# Substitutions in a minibinder against the sulfur carrier protein ThiS

A glycine one residue from the end of the bacterial sulfur carrier protein ThiS marked this site, offering its bare backbone to an 81-residue minibinder. All structures and binding effects described here were computed, and none was measured.

Target sequence: MARLSLTINGEAHSLELETPHVESLLVALDIPSQKGVAVAVDDRVVPRSQWASTPISNGQHIEIIRATQGG

Starting binder: GPPFVISVRPPAPASSSPLSAARGLSIELRNAPEEPEDKRAVKKRLRKFKRAFVRRYRRAGNPDAAEFASELFDAAIDLLD

A model of the two together, with the target as the first chain:
Amino acid sequence: MARLSLTINGEAHSLELETPHVESLLVALDIPSQKGVAVAVDDRVVPRSQWASTPISNGQHIEIIRATQGG
Amino acid sequence: GPPFVISVRPPAPASSSPLSAARGLSIELRNAPEEPEDKRAVKKRLRKFKRAFVRRYRRAGNPDAAEFASELFDAAIDLLD
């Protein structure tokens, strides 16, 4: 378990993650869909194929924006 | 039945950081078509929106937000696959 202090979409978060990677963060934020999500870490876009292997650390800035399908 | 709609919600105008300039940008695809030719037409429109937003961010001196917006539009295009 790793405790991280992050800024996510401009708001402070303190989270405990089993693995400190982008994928684990999205699960912890209740964003389970693998489609229609774009993520950036410290001004660097992280493609979906790299979420599981992209580490995150204390003090990083995360931006998450979404496309959704309805109807 | 309900009509097909592409809704692009632009980000809030005032932003002090590179990535936050795209905060609030979102795309909603309602009643997306199933036929391949119709999907192709929607993808073409999404690529047009993509180019417009990328150009806007680059003109504003924010290539990081341009790349981020580009990723979102690509993610929206992938929803149609």

The binder's second strand and the following loop ran along the target's tail, with Ile27, Leu29 and Asn31 making backbone hydrogen bonds to target Arg66, Thr68 and Gly70. Its third helix covered a largely hydrophobic sheet face around target Ala38, Ala40, Val45 and Ile65, and its Arg23 formed a salt bridge with target Glu63.

Each mutant was made from, and compared with, the best design so far, called the reference. All substitutions were in the binder.

1. In p.Leu29Ile + p.Ala75Gly + p.Ala76Leu, the strand leucine had paired with target Thr68 and Gly70, while helical Ala75 had rested on target Gly36 and Ala76 had grazed target Ala67. Predicted affinity fell sharply, and no reliable binding mode emerged. Glycine may have loosened the helix, or the larger Leu76 may have crowded the tail.

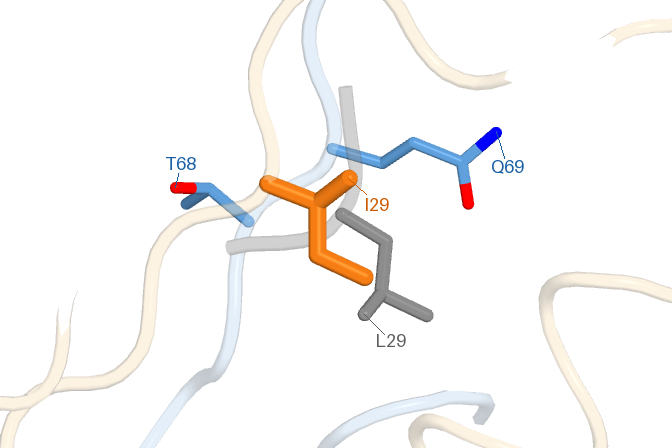
The p.Leu29Ile substitution beside target Thr68 and Gln69, with the old side chain gray, the new one orange and target residues blue. The close-ups each come from a single predicted structure, whose polar contacts are dashed; some don't hold up in repeat predictions, and the text doesn't count them.

2. The mutant p.Glu28Arg + p.Arg30Lys + p.Phe68Leu changed two strand residues that had brushed target Thr68 and Gly70, and a helical phenylalanine that had covered target Ala38, Val39, Ala40, Val45, Glu63 and Ile65. Predicted affinity was about the same, and the reference stood. Leu68 reached only target Ala38, Val45 and Ile65, while binder Leu29 picked up target Gln69. The aromatic ring appeared dispensable.

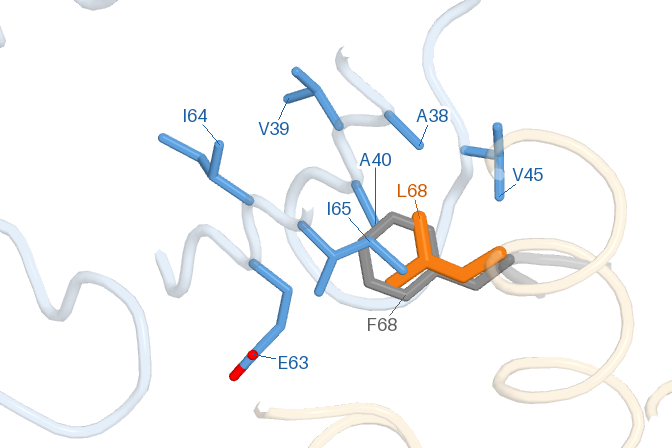
The p.Phe68Leu substitution among target Ala38, Ala40, Val45 and Ile65.

3. With p.Ala22Val + p.Phe68Trp + p.Glu71Tyr, three side chains grew. Ala22 had skimmed target Ile65, Phe68 had occupied the middle of the sheet face, and Glu71 had leaned on target Ala38 and Val45. The modelled interaction got much weaker. The binder could not be placed with confidence, perhaps because two bulky rings a turn apart held the helix off the sheet.

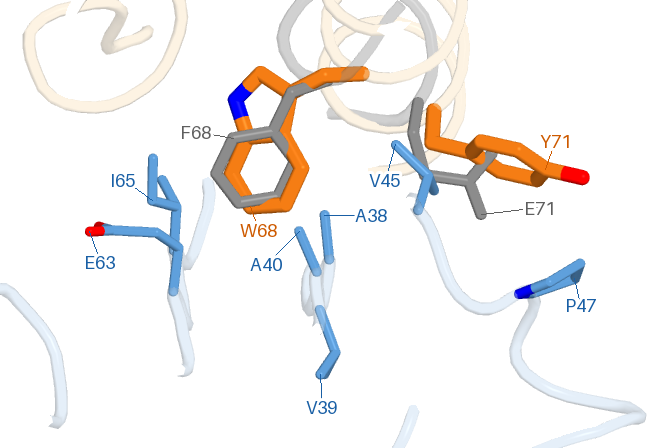
The p.Phe68Trp + p.Glu71Tyr substitutions near target Ala38, Val45, Pro47 and Ile65.

4. Next, p.Leu25Thr + p.Glu67Met replaced a loop leucine at the fringe of target Ile65 and Arg66, and a helical glutamate lying against target Val45. A large predicted loss followed, with no dependable arrangement of the chains. Such modest contacts did not explain it, although Leu25 may have supported the binder's own fold.

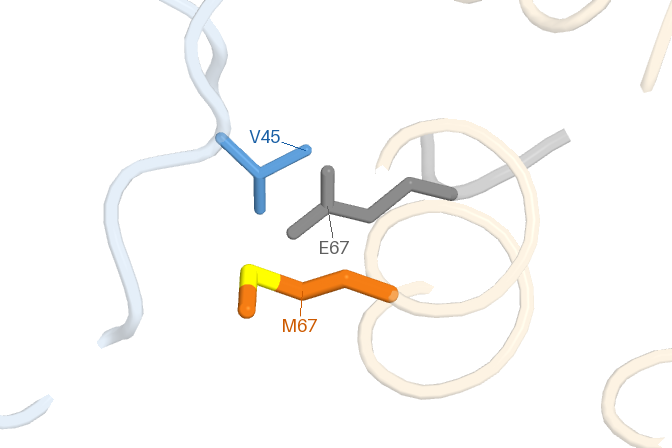
The p.Glu67Met substitution beside target Val45.

5. Before p.Phe4Pro + p.Leu29Ile + p.Ala32Pro, Phe4 had made no lasting target contact, Leu29 had paired with the tail, and Ala32 had just reached target Gln69. Predicted affinity rose, and this became the reference. Ile29 kept the backbone bonds, Pro32 settled against target Gln69, and binder Leu79 gained packing and a backbone hydrogen bond with that glutamine. Proline may have stiffened the loop after the strand, though no substitution was tested alone.

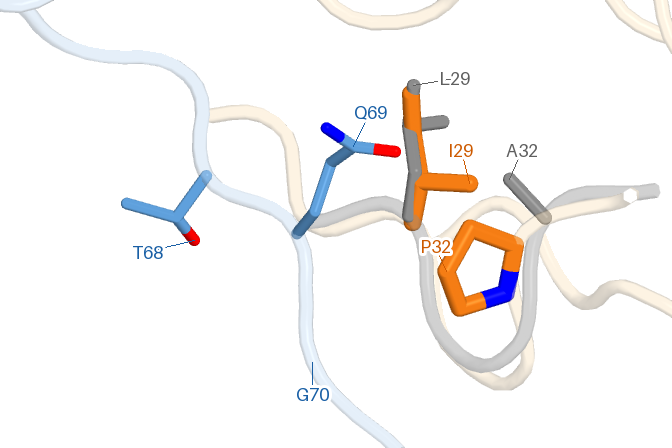
The p.Leu29Ile + p.Ala32Pro substitutions along target Thr68, Gln69 and Gly70.

6. The pair p.Glu67Ala + p.Phe68Leu shortened helix neighbours that had contacted target Val45 and the wider sheet face, respectively. The modelled interaction was essentially unchanged, and the pair was not kept. Ala67 scarcely reached target Val45, while Leu68 retained the ring's partners except target Glu63. Binder Leu19 gained that glutamate and binder Pro18 lost target Asp43, so small shifts may have cancelled.

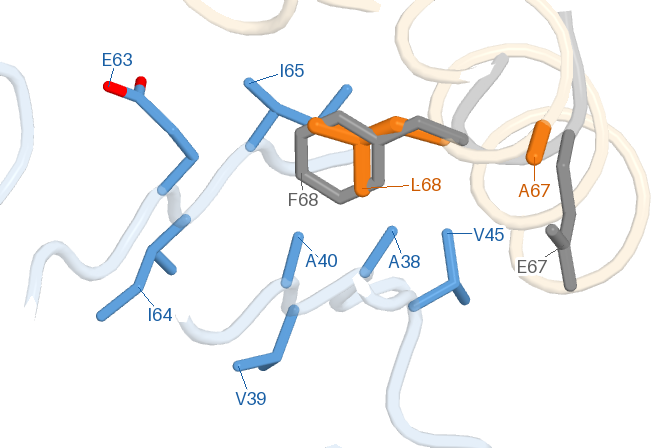
The p.Glu67Ala + p.Phe68Leu substitutions over target Ala38, Ala40, Val45 and Ile65.

7. In p.Leu25Asp + p.Ile29Asn + p.Leu72Tyr, Leu25 had bordered target Ile65 and Arg66, Ile29 had paired with the tail, and helical Leu72 had nestled among target Ala38, Ile65, Arg66 and Ala67. Predicted affinity was far lower, and the binding mode was uncertain. Polar groups at 25 and 29 may have undermined hydrophobic packing, or tyrosine may have overfilled the space at 72.

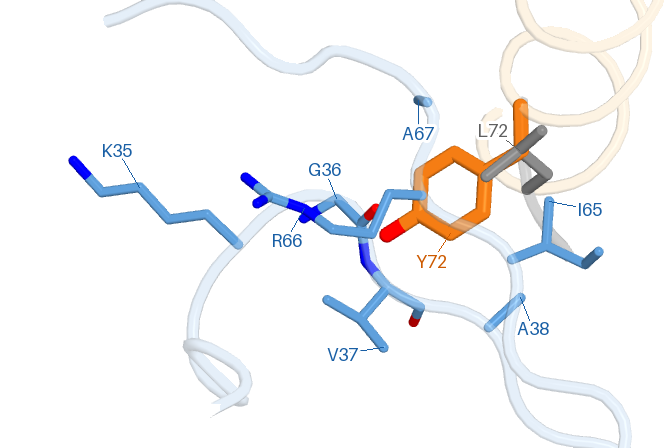
The p.Leu72Tyr substitution among target Ala38, Ile65, Arg66 and Ala67.

8. The mutant p.Ile27Pro + p.Glu71Gln altered an isoleucine that had bonded to target Arg66 and Thr68 and touched target Ala67, along with the glutamate over target Ala38 and Val45. The predicted loss was severe, leaving no trustworthy complex. Proline lacks an amide hydrogen and plausibly broke the strand pairing, though the glutamine could have contributed.

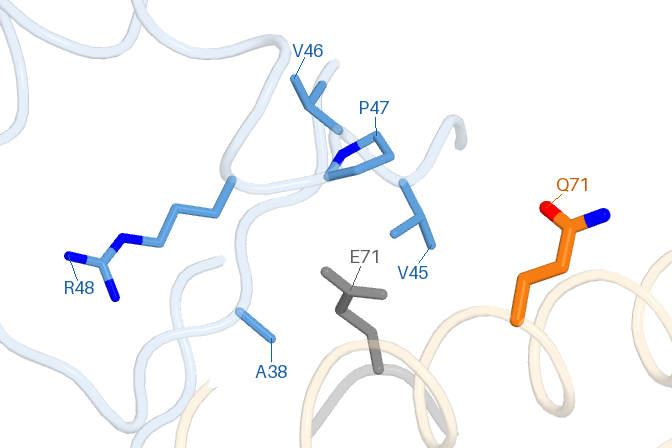
The p.Glu71Gln substitution, laid onto the earlier design's pose, near target Ala38, Val45, Pro47 and Arg48.

9. Both parts of p.Asp64Ile + p.Phe68Leu lay in the third helix, where Asp64 had lightly touched target Asp43 and Val45 and Phe68 had spanned the sheet face. A predicted gain made this the new reference. Ile64 rested against target Asp43, and Leu68 kept all the ring's partners. Binder Leu19 and Arg23 gained packing with target Glu63, while binder Pro18 and Leu19 left target Asp43. Relief of repulsion between the two aspartates was a plausible cause, although that substitution was not isolated.

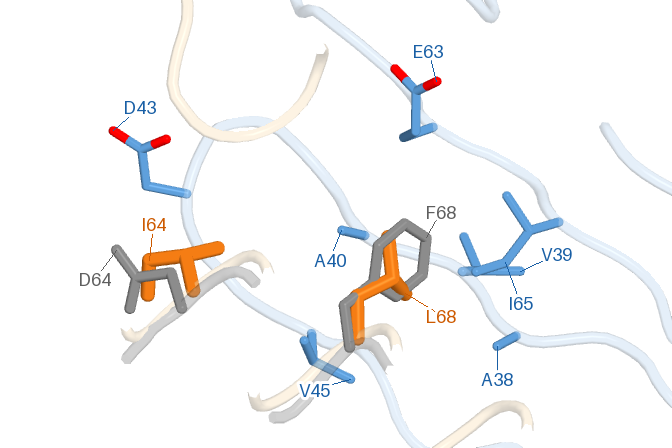
The p.Asp64Ile + p.Phe68Leu substitutions with target Ala40, Asp43, Val45 and Glu63.

10. For p.Glu28Arg + p.Glu67Gly + p.Ala76Gln, the old contacts had been marginal between Glu28 and target Thr68, closer between Glu67 and target Val45, and marginal between Ala76 and target Ala67. Predicted affinity dropped steeply, and the binder had no well-defined position. As in mutant 1, a helical glycine came with a larger residue at 76, and either could have disturbed the helix.

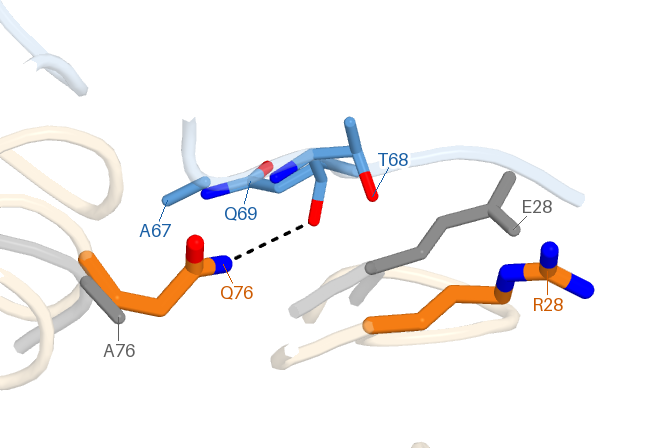
The p.Glu28Arg + p.Ala76Gln substitutions near target Ala67, Thr68 and Gln69.

11. The combination p.Leu25Phe + p.Glu67Ala exchanged the leucine skirting target Ile65 and Arg66 and the glutamate on target Val45. The modelled interaction got weaker. Phe25 remained just as peripheral, and Ala67 largely withdrew from the valine. Since Ala67 had been tolerated in mutant 6, a poorly accommodated ring seemed the likelier cause.

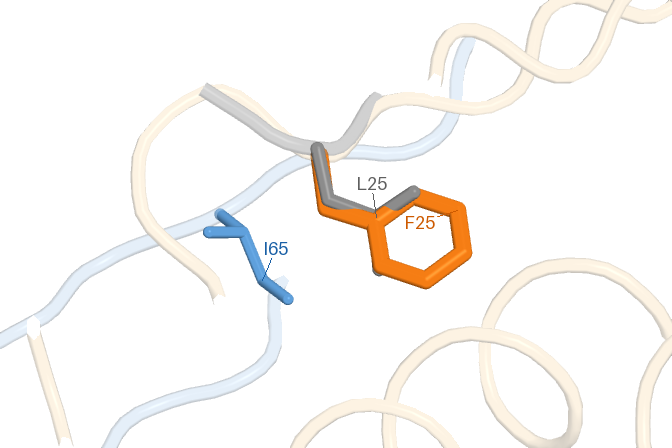
The p.Leu25Phe substitution beside target Ile65.

12. With p.Glu28Arg + p.Arg30Lys, only the strand residues that had brushed target Thr68 and Gly70 changed. Predicted affinity held about level, so the reference stayed. Both new side chains remained at the margin, while binder Ile29 gained target Gln69 and binder Pro32 gained target Gly70. Even a charge reversal seemed to matter little, presumably because this strand engaged mainly through its backbone.

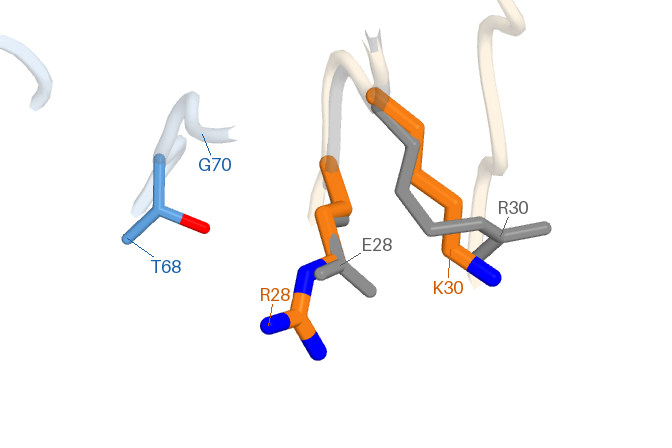
The p.Glu28Arg + p.Arg30Lys substitutions along target Thr68 and Gly70.

13. In p.Arg23Phe + p.Glu71Gln + p.Ala75Lys, the arginine had bridged to target Glu63 and hydrogen-bonded to the backbone of target Asn9. Glu71 had met target Ala38 and Val45, and Ala75 had faced target Gly36. There was a heavy predicted loss and no convincing placement. Phenylalanine could supply neither of the arginine's polar bonds, and lysine may have been too long for its slot, but Gln71, shared with mutant 8, also remained suspect.

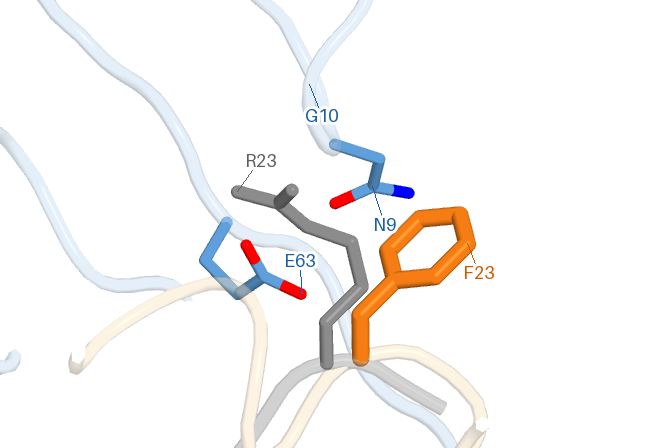
The p.Arg23Phe substitution near target Asn9, Gly10 and Glu63.

14. The mutant p.Asn31Tyr + p.Glu71Phe put rings where the asparagine's backbone had bonded to target Gly70 and the glutamate had lain across target Ala38 and Val45. Predicted affinity was much lower. Tyr31 preserved the backbone bond, whereas Phe71 kept target Val45 but traded target Ala38 for Pro47. The ring may have seated the helix less well, though this shift hardly explained so large an effect.

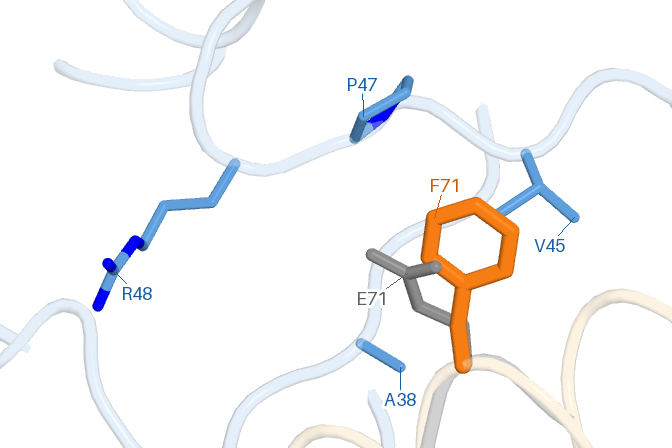
The p.Glu71Phe substitution with target Ala38, Val45, Pro47 and Arg48.

15. Both residues replaced in p.Ala22Leu + p.Leu25Phe had made glancing contact with target Ile65, and Leu25 also with target Arg66. Predicted affinity fell. Leu22 added only a faint touch on target Glu63, and Phe25 found no new partner. As in mutant 11, extra bulk may have strained this corner of the binder.

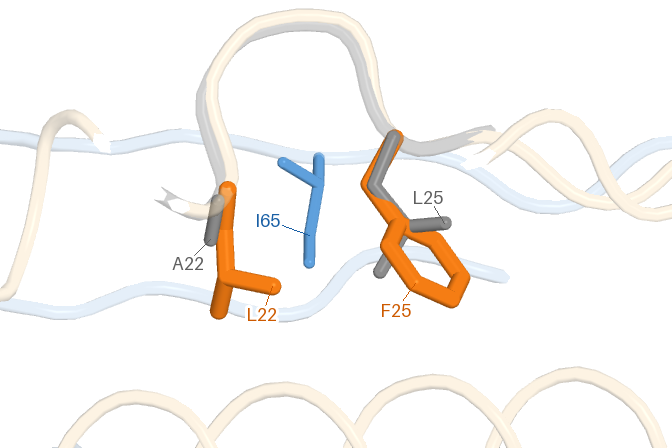
The p.Ala22Leu + p.Leu25Phe substitutions beside target Ile65.

16. In p.Glu28Arg + p.Glu67Ala + p.Leu68Phe, Glu28 had grazed target Thr68, Glu67 had rested on target Val45, and Leu68 had covered the sheet face. No appreciable predicted gain or loss resulted, and the reference was retained. Phe68 matched the leucine's partners, and Ala67 drew back from the valine. Binder Leu19, Ile29 and Pro32 gained target Asp43, Gln69 and Gly70, respectively, while binder Arg23 lost its packing against target Glu63. Leucine and phenylalanine again looked interchangeable, pointing indirectly to Ile64 in mutant 9.

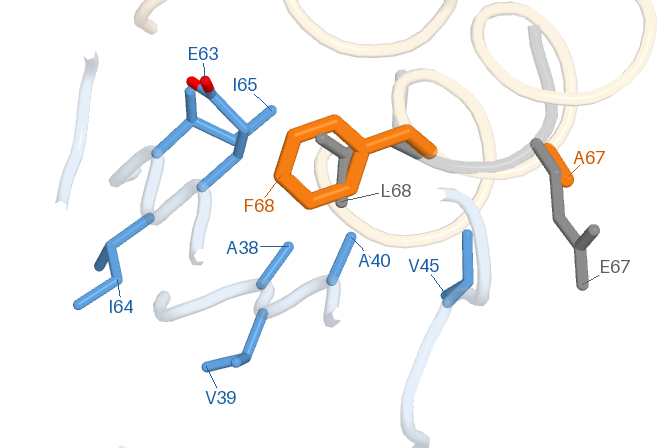
The p.Glu67Ala + p.Leu68Phe substitutions over target Ala38, Val45, Glu63 and Ile65.

17. The set p.Leu25Phe + p.Leu68Gln + p.Leu79Ile removed three leucines. Leu25 had bordered target Ile65 and Arg66, Leu68 had covered the sheet, and Leu79 had contacted target Lys35, Gly36, Ala67, Thr68 and Gln69. The modelled interaction got far weaker, with no credible binding mode. Burying a polar amide at 68 was probably costly, though Phe25 and a beta-branched residue at helical position 79 could have added to it.

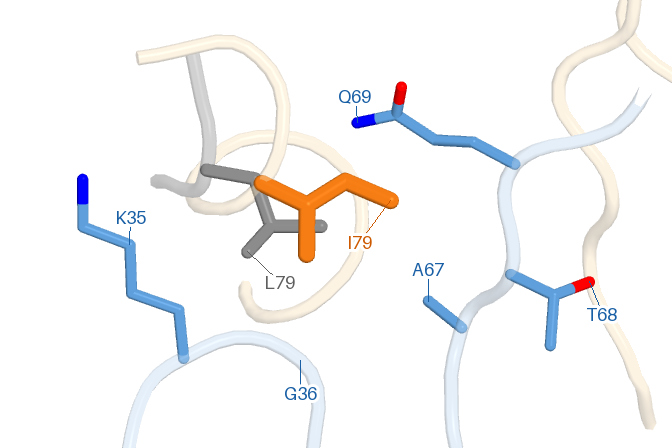
The p.Leu79Ile substitution among target Lys35, Gly36, Ala67, Thr68 and Gln69.

The best design was mutant 9, carrying p.Phe4Pro + p.Leu29Ile + p.Ala32Pro + p.Asp64Ile + p.Phe68Leu. Its predicted affinity was far higher than the starting binder's, and its interface was modelled with confidence.

Final binder: GPPPVISVRPPAPASSSPLSAARGLSIEIRNPPEEPEDKRAVKKRLRKFKRAFVRRYRRAGNPIAAELASELFDAAIDLLD

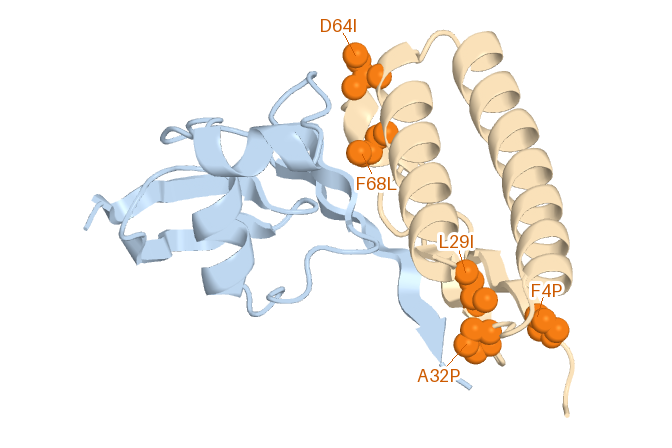
The whole final complex, with the target pale blue, the binder pale orange and side chains that differ from the start as orange spheres.

The predictions favored a binder that paired with the ThiS tail through the backbone of positions 27, 29 and 31, with aliphatic side chains at 27 and 29 and proline at 32. On the helix they favored leucine or phenylalanine at 68, leucines at 72 and 79, alanines at 75 and 76, glutamate at 71, and isoleucine over aspartate at 64, opposite target Asp43. Binder Arg23 supplied the polar link to target Asn9 and Glu63, while binder positions 28 and 30 accepted other charged residues.

The predictions disfavored mutants with proline in the pairing strand, glycine in the helix, rings at 71 or 72, tryptophan or glutamine at 68, extra bulk at 22, 75 or 76, or a replacement for binder Arg23 or Leu25. Because substitutions always came in groups, each of these preferences remained an inference.